Scientist: What surface does the binder cover on this target, the bacterial UPF0102 protein A2776_01395?

Colleague: Mostly the N-terminal tail and the helix after it, along with a strand and loop near the C-terminus. Much of that surface is nonpolar, with asparagines and charged residues around it.

Scientist: The target sequence is: MRIVNPVAVLGENFACEYLKNKKYKIIERNFRKKYEEIDIIAVQGSTLVFIEVKARTSGSFGSPFEGISSSKLRHLVQLAQFYKLLHPNLPDNMRIDAIGVTWSNNNNPQIEHLENISGF

The starting design, a 64-residue minibinder with two helices joined by a loop, is: SIEKFIKAYEETRAQILSTVSILKYQLKTGTSKFSKKELKYEIKYLETFADMLKETIEELKKKQ

This is the structural model for those sequences.
């Protein structure tokens, strides 16, 4: 059992810097309601983007995104809609993305960015 | 850029060390829902991770 996952913390920080390099404006991180969380909330142009981050240190086969279930996506959609209601001045066009960050054998991780992984 | 990677590692190390401080306080005061054995294991793990990040940061700064 792990009280905190430092690889996940590192992955979120890397995803944030990646998004800033791509000219996203970071609005908020770790937005929580009860037991659900959105890792990163950002604006790209006129689109409000909600980002799920998956980080790992394994070189194993498979996608870092395999752990994003349909139940998780439903919760992300609901939480994103709630966030927009709280912030009516943010853009109406909304998107959910996933960012995977994988460390293999060096200090330079592989970053994979999947846009629009769920509809509203 | 290499500077933004260093920043991500530095922020992570700072966050981990802050968590370690909280866990050490909980260990001393007995105020955690986790056992003392679990707390000691997690503290050691996190301190080891933070040391590894420090080495990574130092190596990246040499490449600048």

How are the edits judged?

Colleague: Each mutant is compared with the incumbent, the best design so far. All structures and binding changes here are computed, with no confirmation by measurement.

Scientist: What happens with F5L and E59D, one in each helix?

Colleague: The pair is expected to reduce affinity sharply. Binder Phe5 lies against target Phe14, while binder Glu59 only grazes target Asn107. The mutant has no reliable bound structure. Losing an aromatic pairing may matter, but the shorter acid could also contribute.

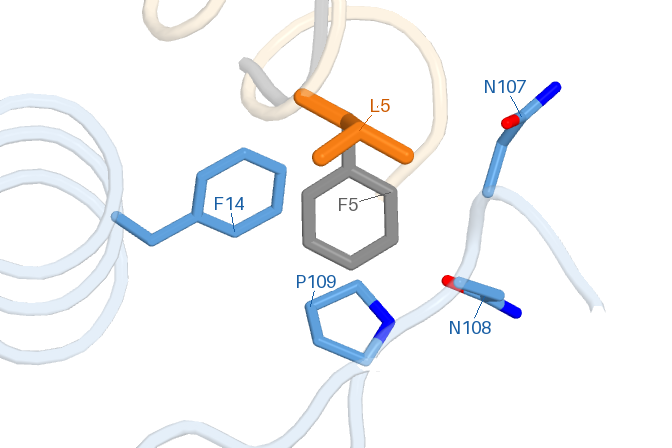
F5L near target Phe14 and Pro109, with the old side chain gray, the new one orange and target residues blue. In every panel, a dashed line is a polar contact in that particular model; the text counts only contacts that most of the models share.

Scientist: And I16A alone, in the first helix?

Colleague: That is expected to be a much weaker binder. Binder Ile16 rests on target Pro6, and with alanine the complex cannot be placed confidently. A methyl group probably leaves too much of the proline ring uncovered.

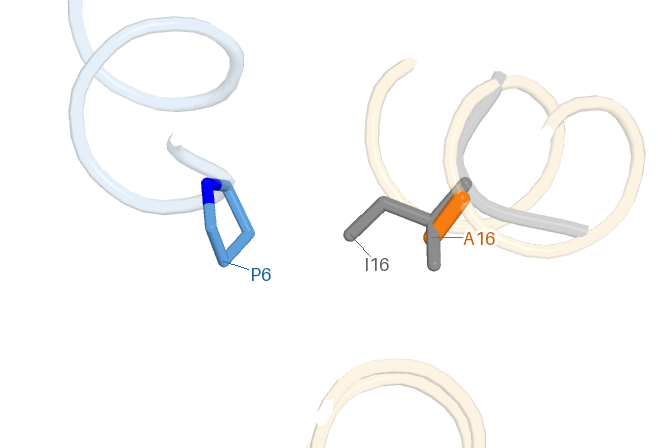
I16A beside target Pro6.

Scientist: What about L46M with F49M, in the second helix?

Colleague: By the score, the mutant is far inferior. Binder Leu46 covers target Val4 and Pro6, and binder Phe49 covers Pro6 and Val7. No dependable arrangement emerges with the methionines. They are hydrophobic but flexible, which suggests that shape matters here too.

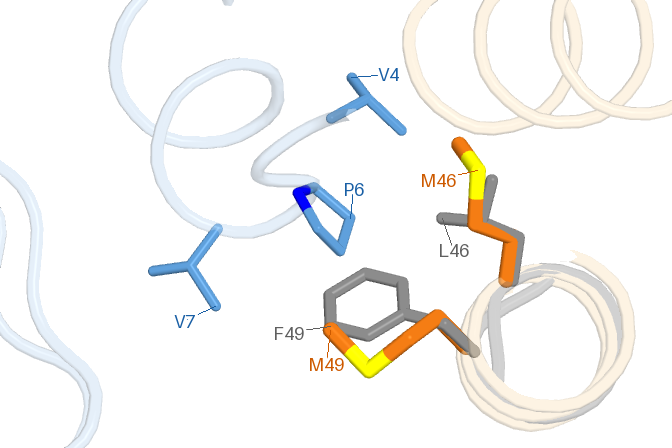
L46M and F49M with target Val4, Pro6 and Val7.

Scientist: How do E38G and E59M fare?

Colleague: Together they are expected to reduce affinity greatly. Binder Glu38 and Glu59 merely brush target Met1 and Asn107, respectively, so the contacts do little to explain why the docking becomes uncertain. Glycine might destabilize the second helix.

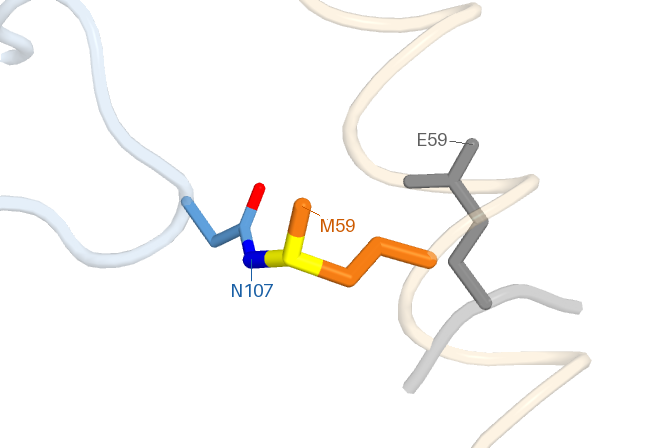
E59M beside target Asn107.

Scientist: Suppose we combine Y9H and L39F.

Colleague: A far weaker binder is expected, with no trustworthy bound model. Binder Tyr9 contacts target Leu10, Phe14 and Asn107, and hydrogen-bonds to Trp103 and the Asn107 backbone. Histidine probably lacks the reach to do all that. Binder Leu39 hardly meets target Ile3, though its replacement cannot be cleared.

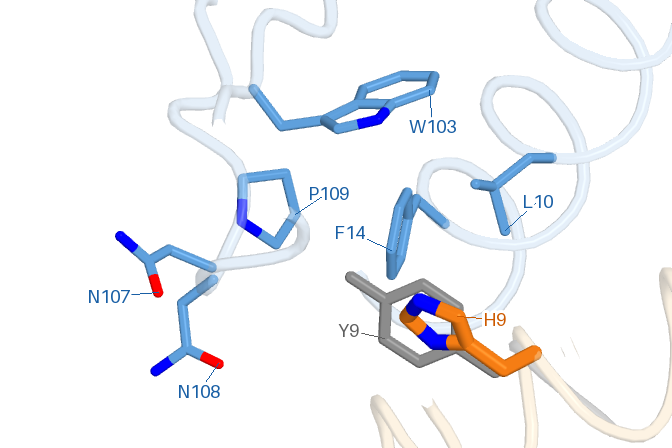
Y9H among target Leu10, Phe14, Trp103 and Asn107.

Scientist: What of E11L and T19I, both in the first helix?

Colleague: They are expected to enhance affinity, and this mutant becomes the incumbent. Binder Leu11 keeps the glutamate's contact with target Asn13 while removing a negative charge close to target Glu17. Binder Ile19 settles against target Val4, which threonine scarcely reached. Less repulsion and more nonpolar contact could both help. Elsewhere, binder Lys4 loses its hydrogen bond and packing with target Asn21, and binder Lys7 no longer sits near the like charge of target Lys20.

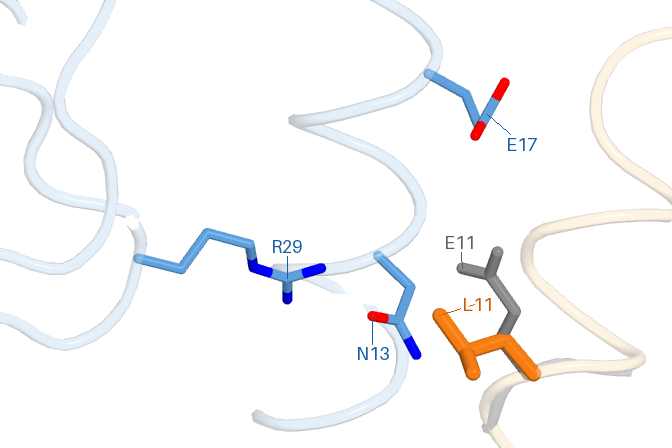
E11L near target Asn13 and Glu17.

Scientist: From that incumbent, what do A8G and F34L do?

Colleague: The result is far inferior by the score, and its binding position is unresolved. Binder Ala8 touches target Asn13 and Phe14, and Phe34, in the binder's loop, touches target Ile3. Both edits remove nonpolar surface, and glycine may also loosen the helix.

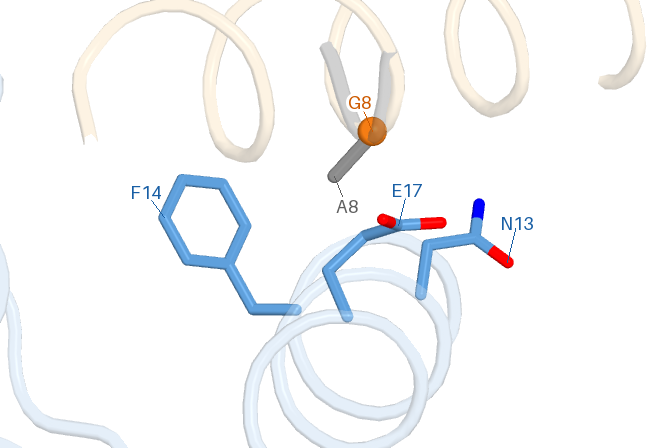
A8G with target Asn13, Phe14 and Glu17.

Scientist: And L11V with Y45F?

Colleague: Expected affinity is about unchanged, so the incumbent stays. Binder Val11 makes only marginal contact with target Asn13. In the second helix, binder Phe45 still lies against target Arg2 and Pro6, but lacks the hydrogen bond that tyrosine makes to Arg2 in the incumbent. That hydroxyl appears dispensable, at least in this combination.

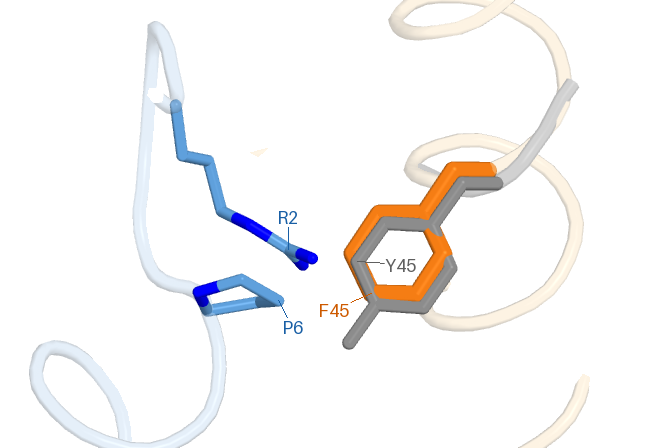
Y45F beside target Arg2 and Pro6.

Scientist: How does F49E do by itself?

Colleague: It is expected to reduce affinity severely, and no convincing complex is predicted. The edit puts a carboxylate where the binder's ring covers target Pro6 and Val7. Neither offers a side chain that can compensate the charge, so burying it would probably be costly.

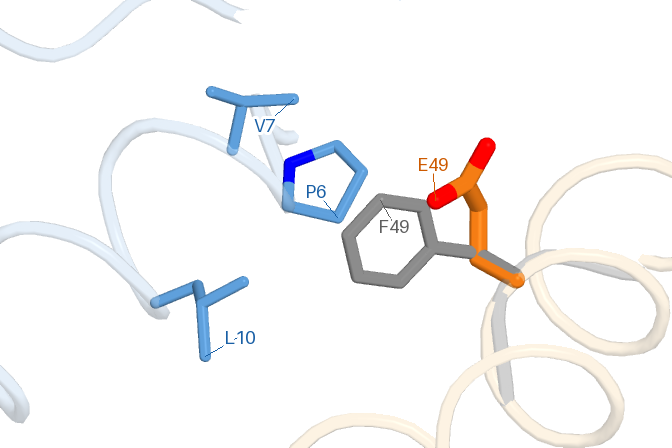
F49E facing target Pro6, Val7 and Leu10.

Scientist: What about the neighboring edits A8M and Y9S?

Colleague: This mutant is expected to be a much weaker binder, and its placement is unreliable. Serine is probably too short to replace binder Tyr9 against target Leu10 and Phe14, or in its bonds to Trp103 and Asn107. That makes it hard to judge methionine in place of binder Ala8, next to target Asn13 and Phe14.

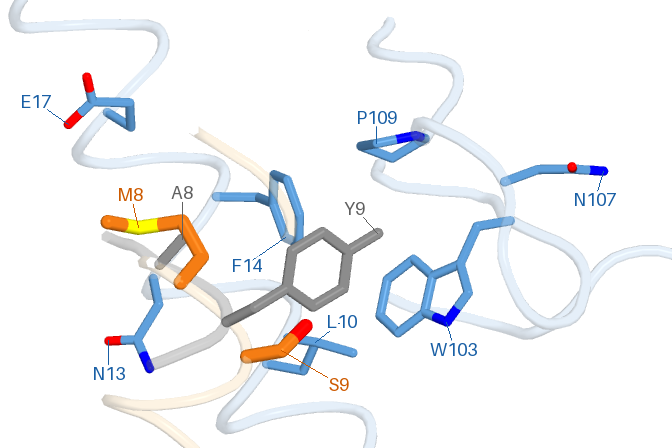
A8M and Y9S among target Leu10, Asn13, Phe14, Trp103 and Asn107.

Scientist: What does F5H give?

Colleague: A mutant that is inferior by the score. Binder His5 still meets target Phe14, but a smaller, more polar ring probably suits that partner less well. The distant hydrogen bond from binder Tyr45 to target Arg2 also disappears.

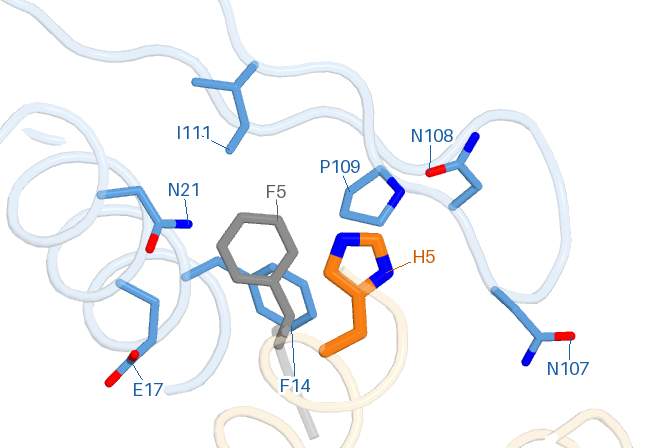
F5H near target Phe14, Asn108 and Pro109.

Scientist: And F34Y, in the loop?

Colleague: It is roughly level by the score and is not carried forward. Binder Tyr34 keeps the contact with target Ile3 and also reaches Met1. There seems to be room for the hydroxyl, but touching more of the tail brings no clear gain.

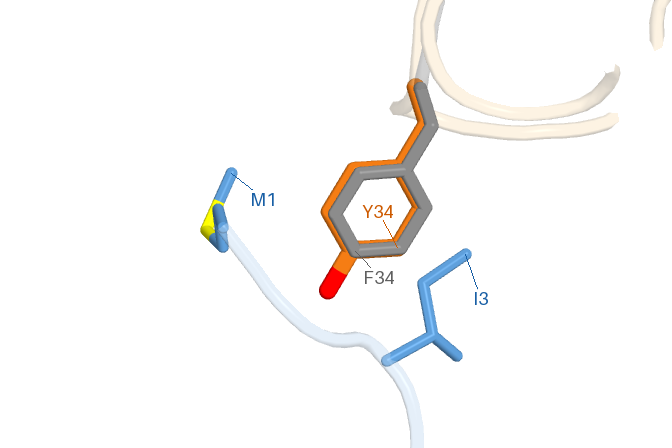
F34Y beside target Met1 and Ile3.

Scientist: How about F49I?

Colleague: It is expected to reduce affinity by a wide margin. Binder Ile49 retains target Pro6 but loses Val7, and binder Ile16 and Leu46 both lose contact with Pro6. The phenylalanine ring seems to support a whole cluster, which a shorter, branched side chain cannot maintain despite being hydrophobic.

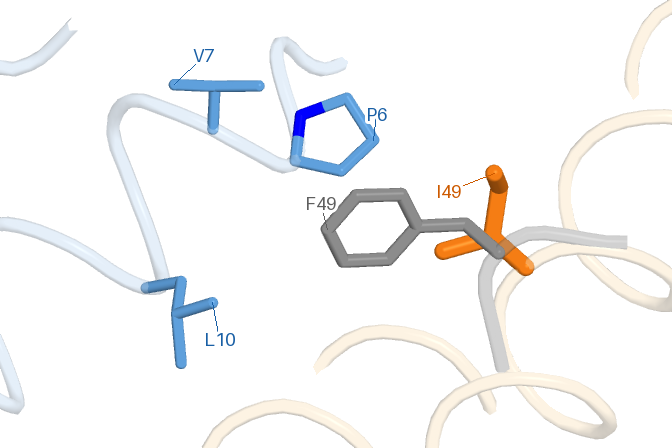
F49I facing target Pro6, Val7 and Leu10.

Scientist: What happens with I19Y and F34V?

Colleague: By the score they are far inferior, leaving no well-defined complex. Tyrosine may crowd the spot where binder Ile19 meets target Val4, while valine may fall short of target Ile3, which binder Phe34 reaches. Either could be responsible.

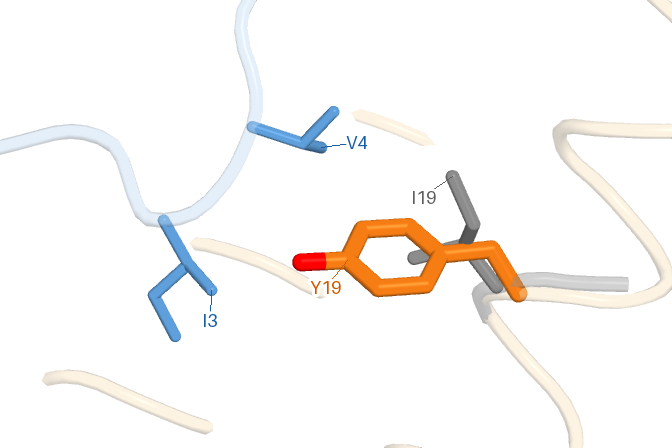
I19Y near target Ile3 and Val4.

Scientist: And A8Q together with I19W?

Colleague: A much weaker binder is expected, again without a credible docking. Glutamine brings a polar amide to the binder site beside target Asn13 and Phe14, and tryptophan brings a large ring toward target Val4. Crowding at binder position 19 would fit the tyrosine mutant too, though neither mutant isolates it.

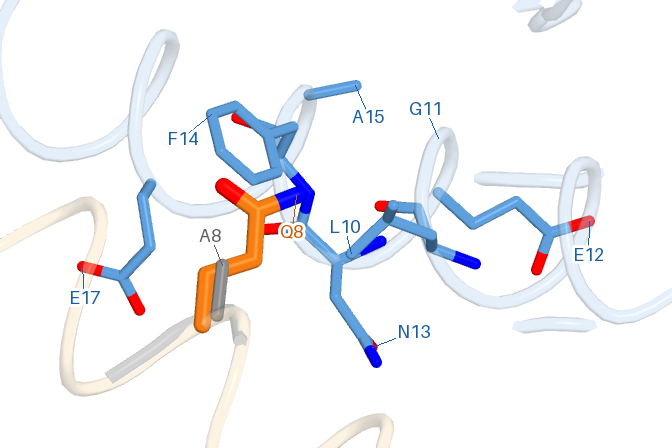
A8Q with target Asn13, Phe14 and Glu17.

Scientist: What do K4T and T56I do, one in each helix?

Colleague: The mutant is superior by the score and takes over as incumbent. Binder Lys4 only skims target Glu17 and Asn21, whereas Thr4 rests against Glu17 and hydrogen-bonds to Asn21. Binder Ile56 contacts target Asn107 as threonine did, with a more nonpolar surface, and binder Phe5 gains target Pro109. This end of the interface seems to fit more closely, but the credit cannot be divided.

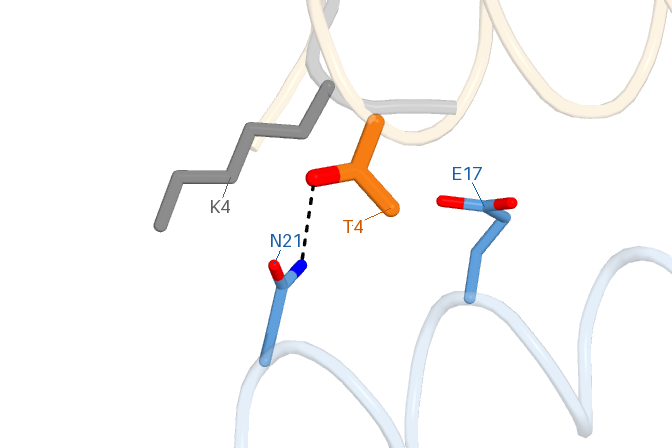
K4T beside target Glu17 and Asn21.

Scientist: On that background, how do A8H and T12K fare?

Colleague: They are expected to reduce affinity heavily, and the bound arrangement becomes uncertain. Binder Thr12 nestles against target Val9 and Leu10 and hydrogen-bonds to Asn13, a role that a long, charged lysine may fill poorly. Histidine replacing binder Ala8 could also disturb the fit at target Asn13 and Phe14.

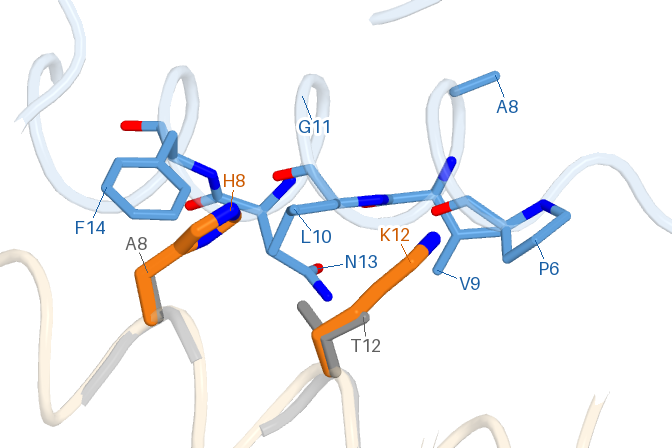
T12K and A8H near target Val9, Leu10, Asn13 and Phe14.

Scientist: What about I56L with E59A?

Colleague: That mutant is far inferior by the score. Binder Leu56 still touches target Asn107, but the incumbent's Glu59 hydrogen-bonds to that asparagine, and alanine makes no lasting contact. Binder Tyr9 also stops packing against Asn107. The hold on this target loop probably loosens, through either edit or both.

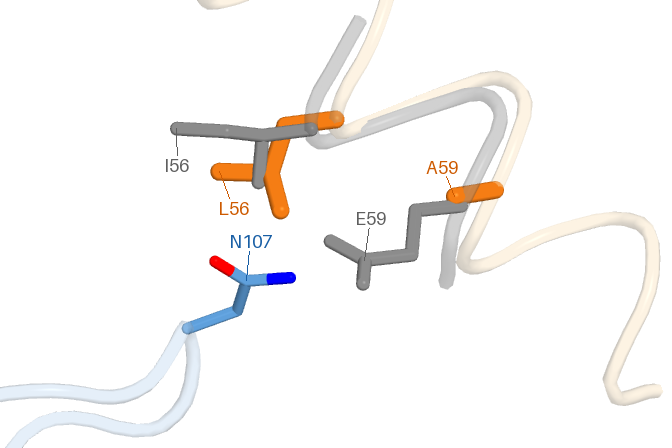
I56L and E59A around target Asn107.

Scientist: And A8I alone?

Colleague: It is expected to enhance affinity, making it the new incumbent. Binder Ile8 keeps alanine's contacts with target Asn13 and Phe14 and extends to Glu17, probably filling spare room. That apparently outweighs losing the hydrogen bond from binder Thr4 to target Asn21, along with binder Phe5's contact with target Pro109 and binder Leu11's with target Asn13. Every earlier edit at position 8 came with a second edit, so those mutants never established that the site must stay small.

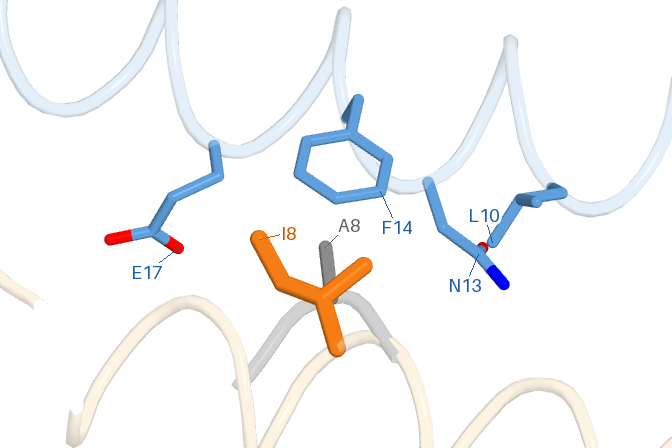
A8I among target Leu10, Asn13, Phe14 and Glu17.

Scientist: Which design is best overall?

Colleague: That one, which carries K4T, A8I, E11L, T19I and T56I. It is expected to be a much stronger binder than the starting design, and its interface is modelled with confidence.

Its sequence is: SIETFIKIYELTRAQILSIVSILKYQLKTGTSKFSKKELKYEIKYLETFADMLKEIIEELKKKQ

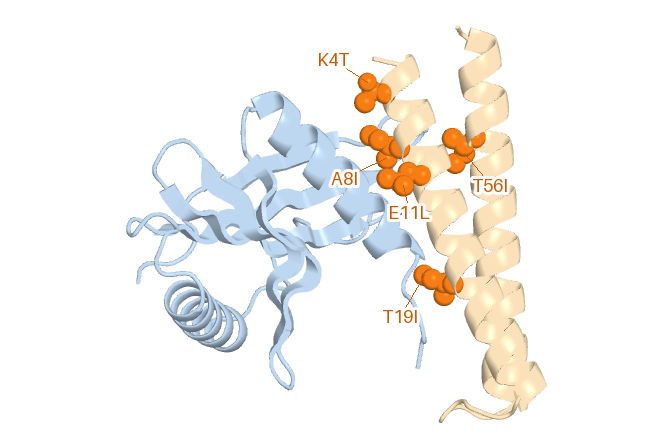
The final complex, with the target pale blue, the binder pale orange and side chains that differ from the start as orange spheres.

Scientist: So what does this target want from a binder?

Colleague: The predictions favor closely fitted nonpolar cover around target Pro6, supplied by binder Ile16, Tyr45, Leu46 and Phe49. Single edits support keeping the bulk at position 16 and the ring at 49. Along the target's tail, they favor binder Ile19 against Val4 and an aromatic residue at binder position 34 against Ile3, while binder Glu42 hydrogen-bonds to the tail's backbone.

Around target Phe14, the preferred binder residues are Phe5, Ile8 and Tyr9, with the tyrosine also bonding to target Trp103 and Asn107. The polar edges are met by binder Thr12 and Gln15 at target Asn13, and by binder Glu59, alongside Ile56, at target Asn107. Several of these preferences rest only on paired edits or modelled contacts.

The predictions argue against shrinking the side chains around target Pro6, placing a charge there, or making the ring at binder position 5 more polar. More tentatively, they disfavor an acid near target Glu17, bulky rings at binder position 19 and glycine in the binder's helices.